The hard part of this site is that it asks for two kinds of chemistry at once. Its center is greasy, with several tryptophans that a binder must cover with well-fitted nonpolar side chains. Around that center are positive charges, with a few negative ones among them, and these call for polar partners in the right places. A binder that serves only one of these demands leaves the other unmet.

The target is a Clp protease N-terminal domain-containing protein from Actinomadura, and the binder is a 78-residue miniprotein. Every structure here is a model, and every verdict on binding is a computer prediction that no experiment has checked.

Target sequence: MMTLASFDPSARHALIRAGLLTEGPTLGTRPLLHALLEDGPIAGLDLTPDFAGRSQRDLLATLGIDVDDVHRRASEATSLRLDDPSLWRLRRSPFLPLRVTLTGPGTQVTLNEAARKTLEVALWAARRRGHPSASREDLLWGLLADRGNKAVQILRSRNIDLRTLWTALGAA
Starting binder sequence: MSEEELKGMIELLDALADSPGITESEKSSIEELKEAFKSSDKPITESDLPPFVLYKADKNGYELYQPAPGEGLAVRKR

A model of the two together, with the target as the first chain:
């Protein structure tokens, strides 16, 4: 079910942070990837070695992400308690089933097709693995379900081997 | 990997290449997978398959299963 309760606390936090980091009406995979990387290693994988010699800031900036502005906005949102999960809602439209929205204090965004697919695949993966809710690892695995989205382009531009990554996520 | 297991996997991949909503990037990935599987004697494991293959196979009514312990994945349509 496409609700925040279907995601575990860490995945919920990443979704909310992605929403807070989105500047327009549409939530895509770039802010989602940023939020997933913000909380450190996933499934025992430390993606930091894959960025060694370059800062995470440089990686994201290459694809148009202003890391300093994103960090500032995220810090401000935390101090105002805007990331409180009880203030947020993820909902699939009952009339337009491809329309999924994330709403919270000062935020109302629609997931684009790639972000929606990421969440759908993550929920499917959690069920398939017998987990009661989707994790950060499931979200990243779901992100890899579409070779053409912006987040995957970022990973490939940094020479991250996607096969190695999804293999490690599957083994977790 | 048996000739039947390879044939089933190739048929699945061909069906997914024709499935609704498949992208050109995904079609390219399917062709690479088919070449890799045809040129290898190793059993196919779940981790050899990209996430979109596992997801689309399920959505298109296919089941991936291990016929016996130590064997690779086989394919059947539900």

On the target, the greasy center includes Val121, Trp124, Trp141, Leu144, Ala145 and Trp166. The positive charges are Lys117, Arg128, Arg147 and Arg163, and Glu120 and Asp146 are negative. The binder meets this surface with its second and third helices and the loop between them. Each mutant below carries one new substitution in the reference, meaning the best design so far, which at first is the starting binder.

## Trial 1: Asp58 to Met

Suppose Asp58 to Met were introduced into the binder. What would happen to its binding? It would likely weaken, so the reference stays as it is. Asp58 sits on the binder's third helix, where it hydrogen-bonds to the target's Trp124 and packs against it. Met58 keeps the packing but loses the hydrogen bond. A plausible reason for the predicted loss is that methionine is nonpolar and cannot replace that polar contact.

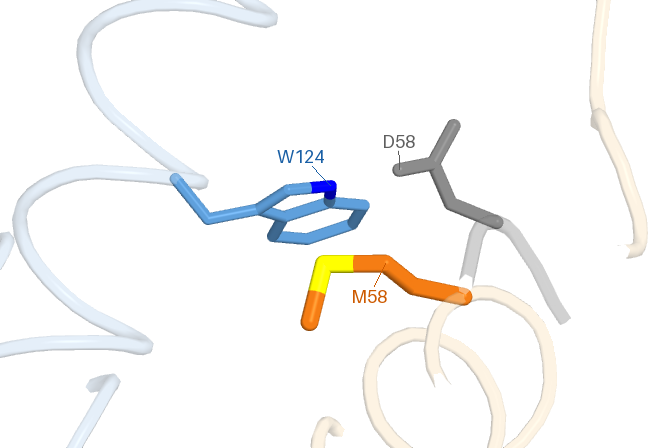
Asp58 to Met beside the target's Trp124, with the old side chain in gray, the new one in orange and the target in blue. In every panel, a dashed line is a polar contact in that particular model; only those that persist from model to model count as bonds in the text.

## Trial 2: Tyr55 to Met

Would the Tyr55 to Met mutant bind the target weaker than the reference, or stronger? Much weaker, most likely, and the reference is kept. Tyr55, also on the third helix, lies against the target's Val121 and Trp124. The model cannot place the mutant with confidence, so there are no new contacts to compare. Methionine is greasy but has no aromatic ring, and that missing ring may be what the site notices.

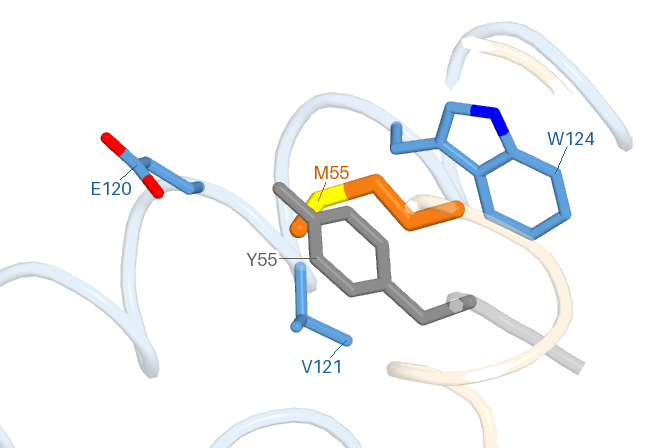
Tyr55 to Met, shown with the target's Glu120, Val121 and Trp124.

## Trial 3: Asp58 to Asn

Does binding survive Asp58 to Asn intact? No, it is predicted to weaken, and the reference does not change. Asparagine is close to aspartate in size but carries no charge. In the model, Asn58 still hydrogen-bonds to the target's Trp124 and still packs on it, just as Asp58 does. The listed contacts therefore don't account for the result, though the lost negative charge is one possible cause.

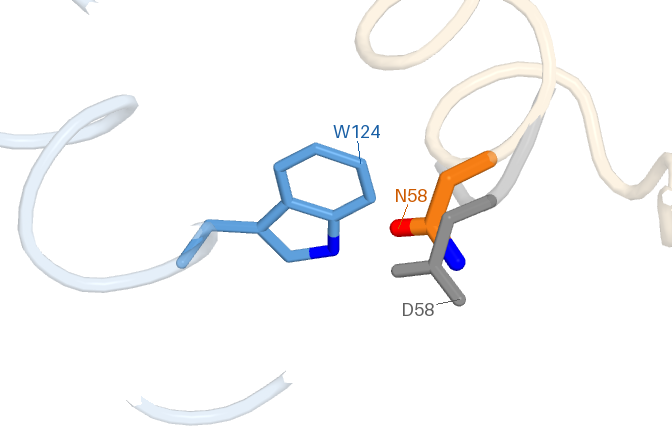
Asp58 to Asn beside the target's Trp124.

## Trial 4: Lys42 to Glu

Suppose Lys42 to Glu were introduced into the binder. What would happen to its binding? Probably little change at all, so the substitution is not carried forward. Lys42 sits in a binder loop and makes no lasting contact with the target, and neither does Glu42. Even a full reversal of charge seems to matter little here, presumably because the side chain has no partner on the target.

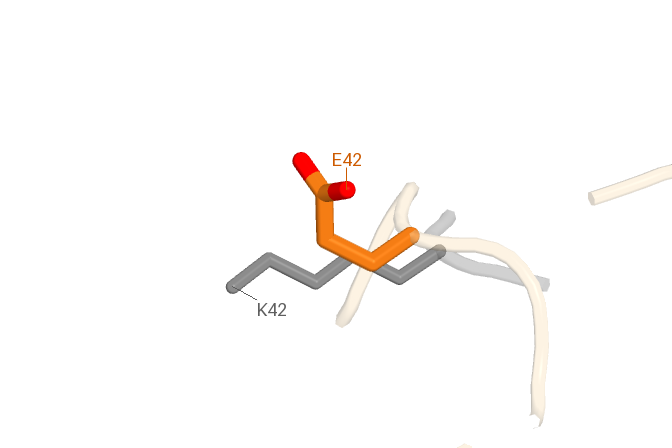
Lys42 to Glu, with no target residue close enough to be drawn.

## Trial 5: Ser29 to Trp

Would the Ser29 to Trp mutant bind the target weaker than the reference, or stronger? Much stronger, most likely, and this mutant becomes the new reference. Ser29, on the binder's second helix, rests against the target's Arg147 alone. Trp29 covers both Arg147 and the target's Trp166. In the same model, the binder's Glu32 gains a salt bridge with Arg147. The likeliest reason for the predicted gain is size: a broad aromatic side chain can bury far more surface than a small serine.

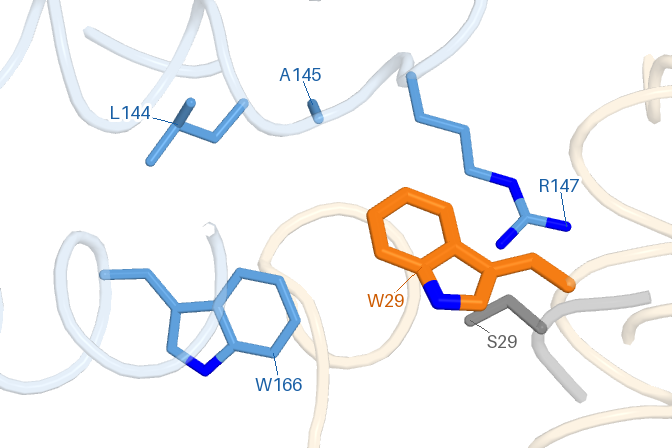
Ser29 to Trp among the target's Leu144, Ala145, Arg147 and Trp166.

## Trial 6: Met1 to Pro

Does binding survive Met1 to Pro intact? Yes, the prediction is roughly equal binding, and the reference, now carrying Trp29, stays. Residue 1 is at the binder's flexible start and has no steady contact with the target before or after the substitution. The model does add a hydrogen bond from the backbone of the binder's Leu49 to the target's Trp166, but with no clear predicted benefit.

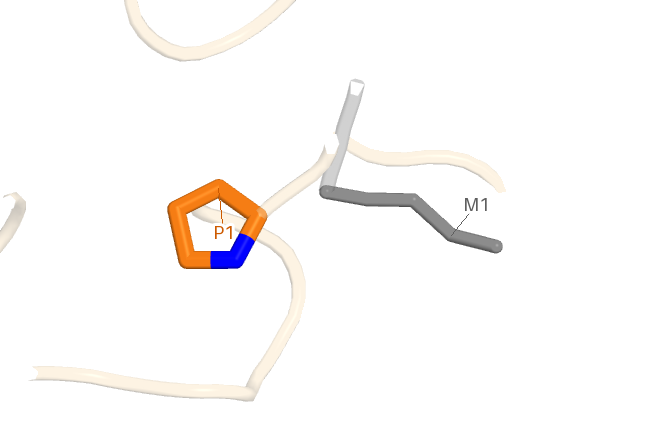
Met1 to Pro, with no target residue close enough to be drawn.

## Trial 7: Asp48 to Glu

Suppose Asp48 to Glu were introduced into the binder. What would happen to its binding? It would probably weaken a great deal, and the reference is kept. Asp48 lies in the loop before the third helix and forms a salt bridge with the target's Arg163. Glu48 has the same charge and forms the same salt bridge, so the contacts don't explain the predicted loss. Glutamate is longer, and this spot may have little room for the extra length.

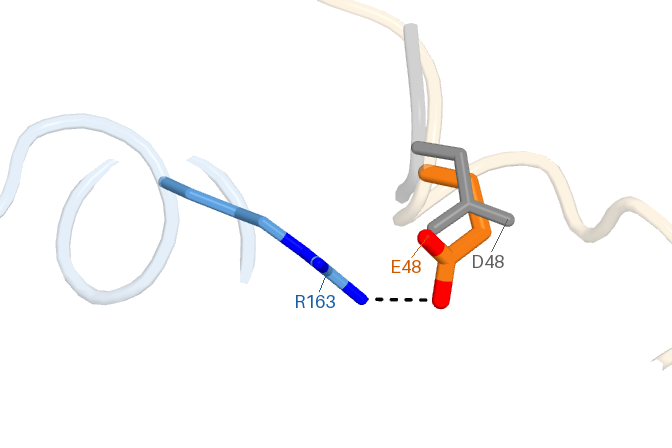
Asp48 to Glu beside the target's Arg163.

## Trial 8: Leu49 to Asn

Would the Leu49 to Asn mutant bind the target weaker than the reference, or stronger? Much weaker, most likely, so the reference stands. Leu49, next along the same loop, only grazes the target's Trp166. The mutant has no reliable modelled position, so its contacts can't be read. One inference is that a polar side chain suits this greasy neighborhood poorly, though so light a contact hardly explains so large a predicted effect.

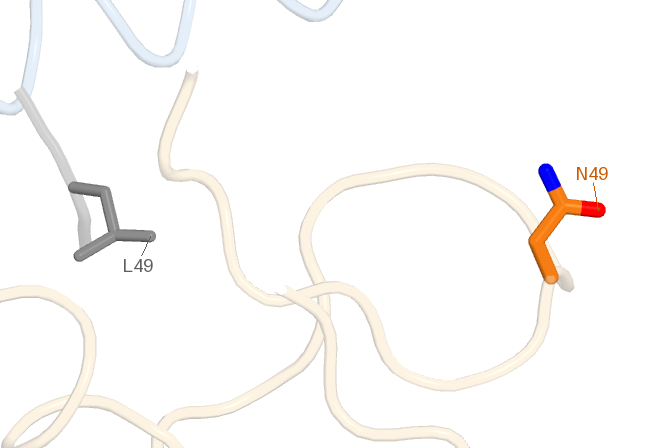
Leu49 to Asn, laid onto the earlier design's pose, with no target residue close enough to be drawn.

## Trial 9: Glu26 to Met

Does binding survive Glu26 to Met intact? Yes, more or less: the mutant is predicted to match the reference, which is not replaced. Glu26, on the second helix, forms a salt bridge with the target's Lys117. Met26 gives that up and packs on the target's Asp146 instead. Nearby, the binder's Gly21 gains a backbone hydrogen bond to Lys117, while Thr23 and Ser25 gain hydrogen bonds to Asp146. These gains may roughly offset the lost salt bridge.

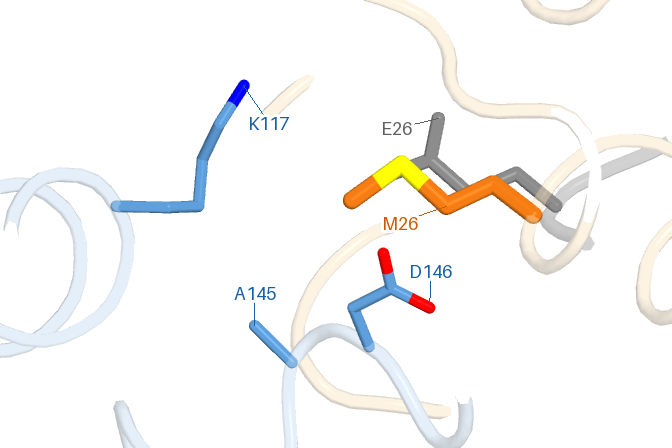
Glu26 to Met near the target's Lys117, Ala145 and Asp146.

## Trial 10: Leu49 to Glu

Suppose Leu49 to Glu were introduced into the binder. What would happen to its binding? It would likely weaken sharply, leaving the reference in place. As with asparagine at this position, the leucine's light touch on the target's Trp166 is replaced by a side chain the model cannot place confidently. Glutamate is charged as well as polar, so the same inference holds: this position seems to disfavor losing its greasy character.

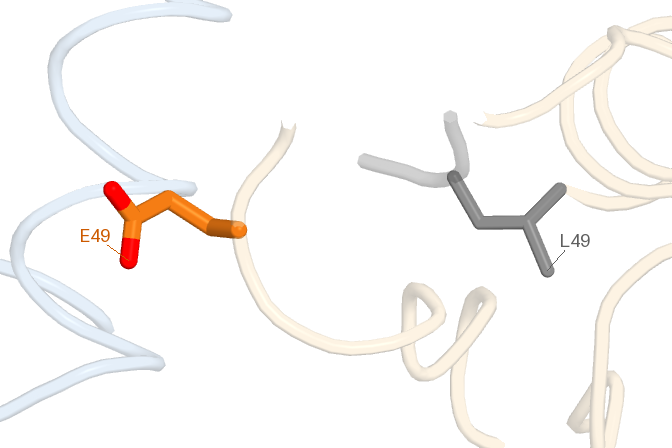
Leu49 to Glu, laid onto the earlier design's pose, with no target residue close enough to be drawn.

## Trial 11: Asp48 to Gln

Would the Asp48 to Gln mutant bind the target weaker than the reference, or stronger? Much weaker, most likely, and the reference is unchanged. Glutamine has no charge, so the salt bridge with the target's Arg163 disappears, leaving only faint contact with Arg163 and Trp166. Backbone hydrogen bonds from the binder's Ser47 to Thr167 and from Leu49 to Trp166 appear, but don't rescue the prediction. Losing the charge is a likely cause, and glutamine is also longer than aspartate.

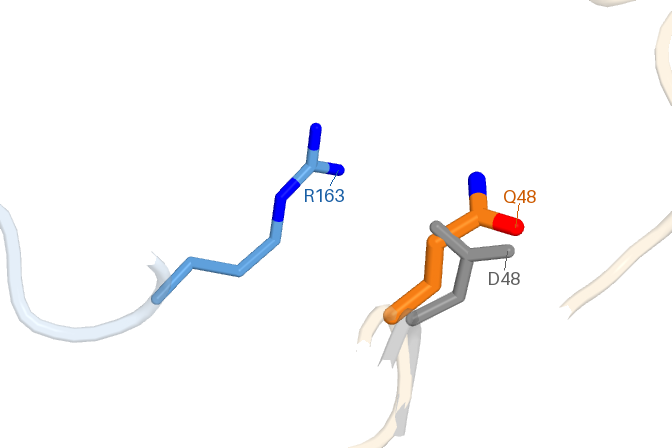
Asp48 to Gln beside the target's Arg163.

## Trial 12: Glu32 to Val

Does binding survive Glu32 to Val intact? No, it is predicted to weaken severely, and the reference stays. Glu32 sits on the second helix, where it forms the salt bridge with the target's Arg147 that appeared alongside Trp29. Val32 makes no steady contact with the target. Valine is uncharged and cannot pair with an arginine, which probably accounts for much of the loss.

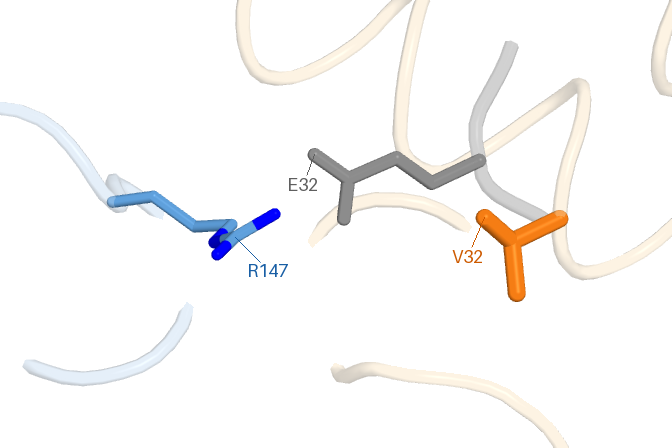
Glu32 to Val beside the target's Arg147.

## Trial 13: Tyr55 to Ile

Suppose Tyr55 to Ile were introduced into the binder. What would happen to its binding? It would probably weaken greatly, so the reference remains. Tyr55 still packs on the target's Val121 and Trp124 in the reference, and the model again finds no dependable placement for the mutant. Isoleucine, like methionine, is greasy but not aromatic, which fits the idea that the ring matters here.

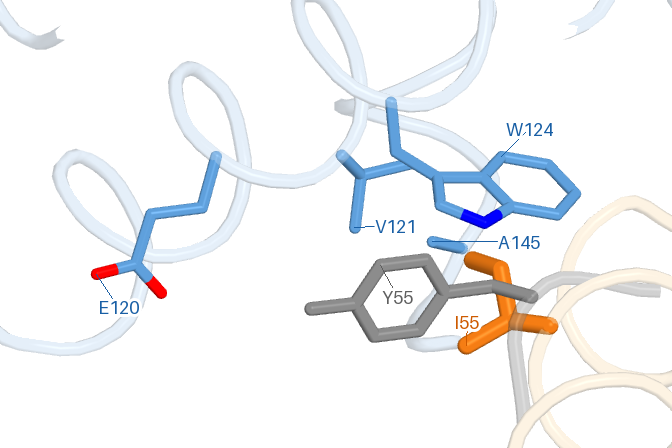
Tyr55 to Ile, shown with the target's Glu120, Val121, Trp124 and Ala145.

## Trial 14: Glu26 to Gln

Would the Glu26 to Gln mutant bind the target weaker than the reference, or stronger? Stronger, most likely, and it becomes the new reference, with Trp29 retained. The salt bridge with the target's Lys117 goes, but the Gln26 side chain hydrogen-bonds to the backbone of Ala145 and packs on Asp146. Gly21, Thr23 and Ser25 gain the same hydrogen bonds seen with Met26. What glutamine adds over methionine is a polar side chain, so the bond to Ala145 may be what tips the prediction.

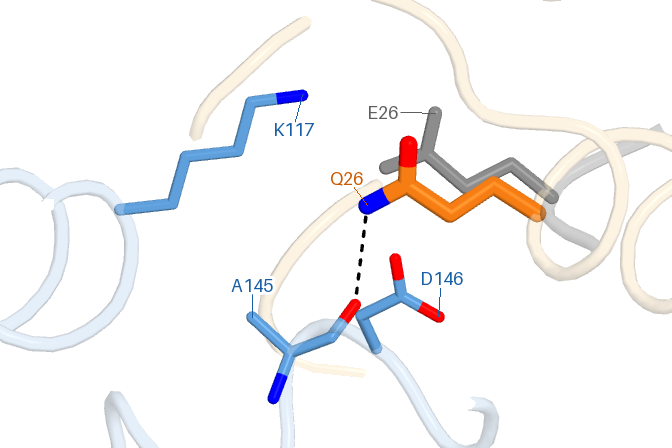
Glu26 to Gln near the target's Lys117, Ala145 and Asp146.

## Trial 15: Asp58 to Glu

Does binding survive Asp58 to Glu intact? No, it is predicted to weaken, and the reference is kept. Glu58 retains the negative charge, the hydrogen bond to the target's Trp124 and the packing against it. The contacts again offer no explanation. The added length may fit less well, but that is only a guess.

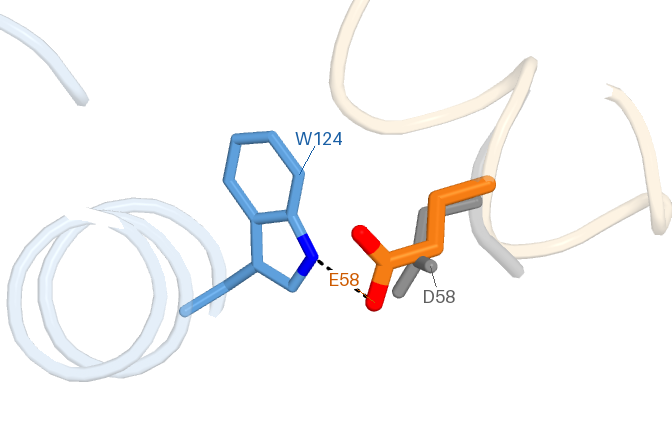
Asp58 to Glu beside the target's Trp124.

## Where the design ends up

The best design overall is the starting binder with two substitutions, Ser29 to Trp and Glu26 to Gln. It is predicted to bind far better than the start.

Final binder sequence: MSEEELKGMIELLDALADSPGITESQKSWIEELKEAFKSSDKPITESDLPPFVLYKADKNGYELYQPAPGEGLAVRKR

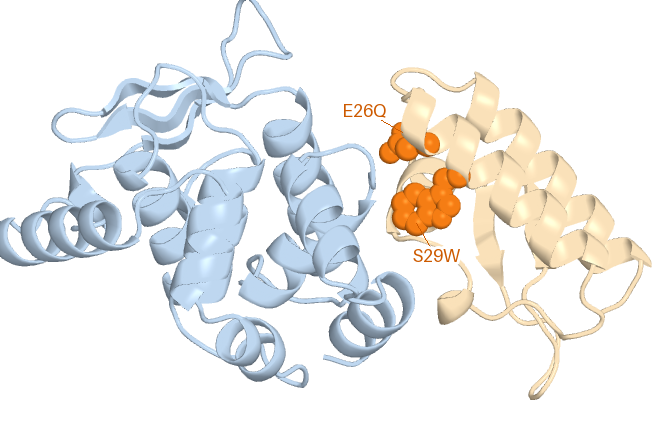
The whole final complex, with the target in pale blue, the binder in pale orange and the side chains that differ from the start as orange spheres.

## What this target wants from a binder

The predictions favor a greasy core with carefully placed polar groups around it. On the third helix, position 55 favors tyrosine over the nonaromatic methionine and isoleucine; other aromatics remain untried. Pro51, Phe52 and Leu54 also pack on the greasy center, though no trial tests them. In the loop, position 49 favors leucine over polar or charged side chains.

On the second helix, a large aromatic at position 29 is favored over a small serine, covering the target's Arg147 and Trp166. Glutamate at 32 is favored as a partner for Arg147, at least over valine. Position 26 favors a polar, uncharged glutamine, while glutamate and methionine come out about equal.

Aspartate is the exacting one. At 48, facing Arg163, and at 58, beside Trp124, the predictions disfavor both removing its charge and lengthening it, even when the visible contacts survive. The thing to avoid, then, is assuming that a similar side chain or a preserved contact means preserved binding. Positions 1 and 42, which don't touch the target, look tolerant of the one substitution tried at each.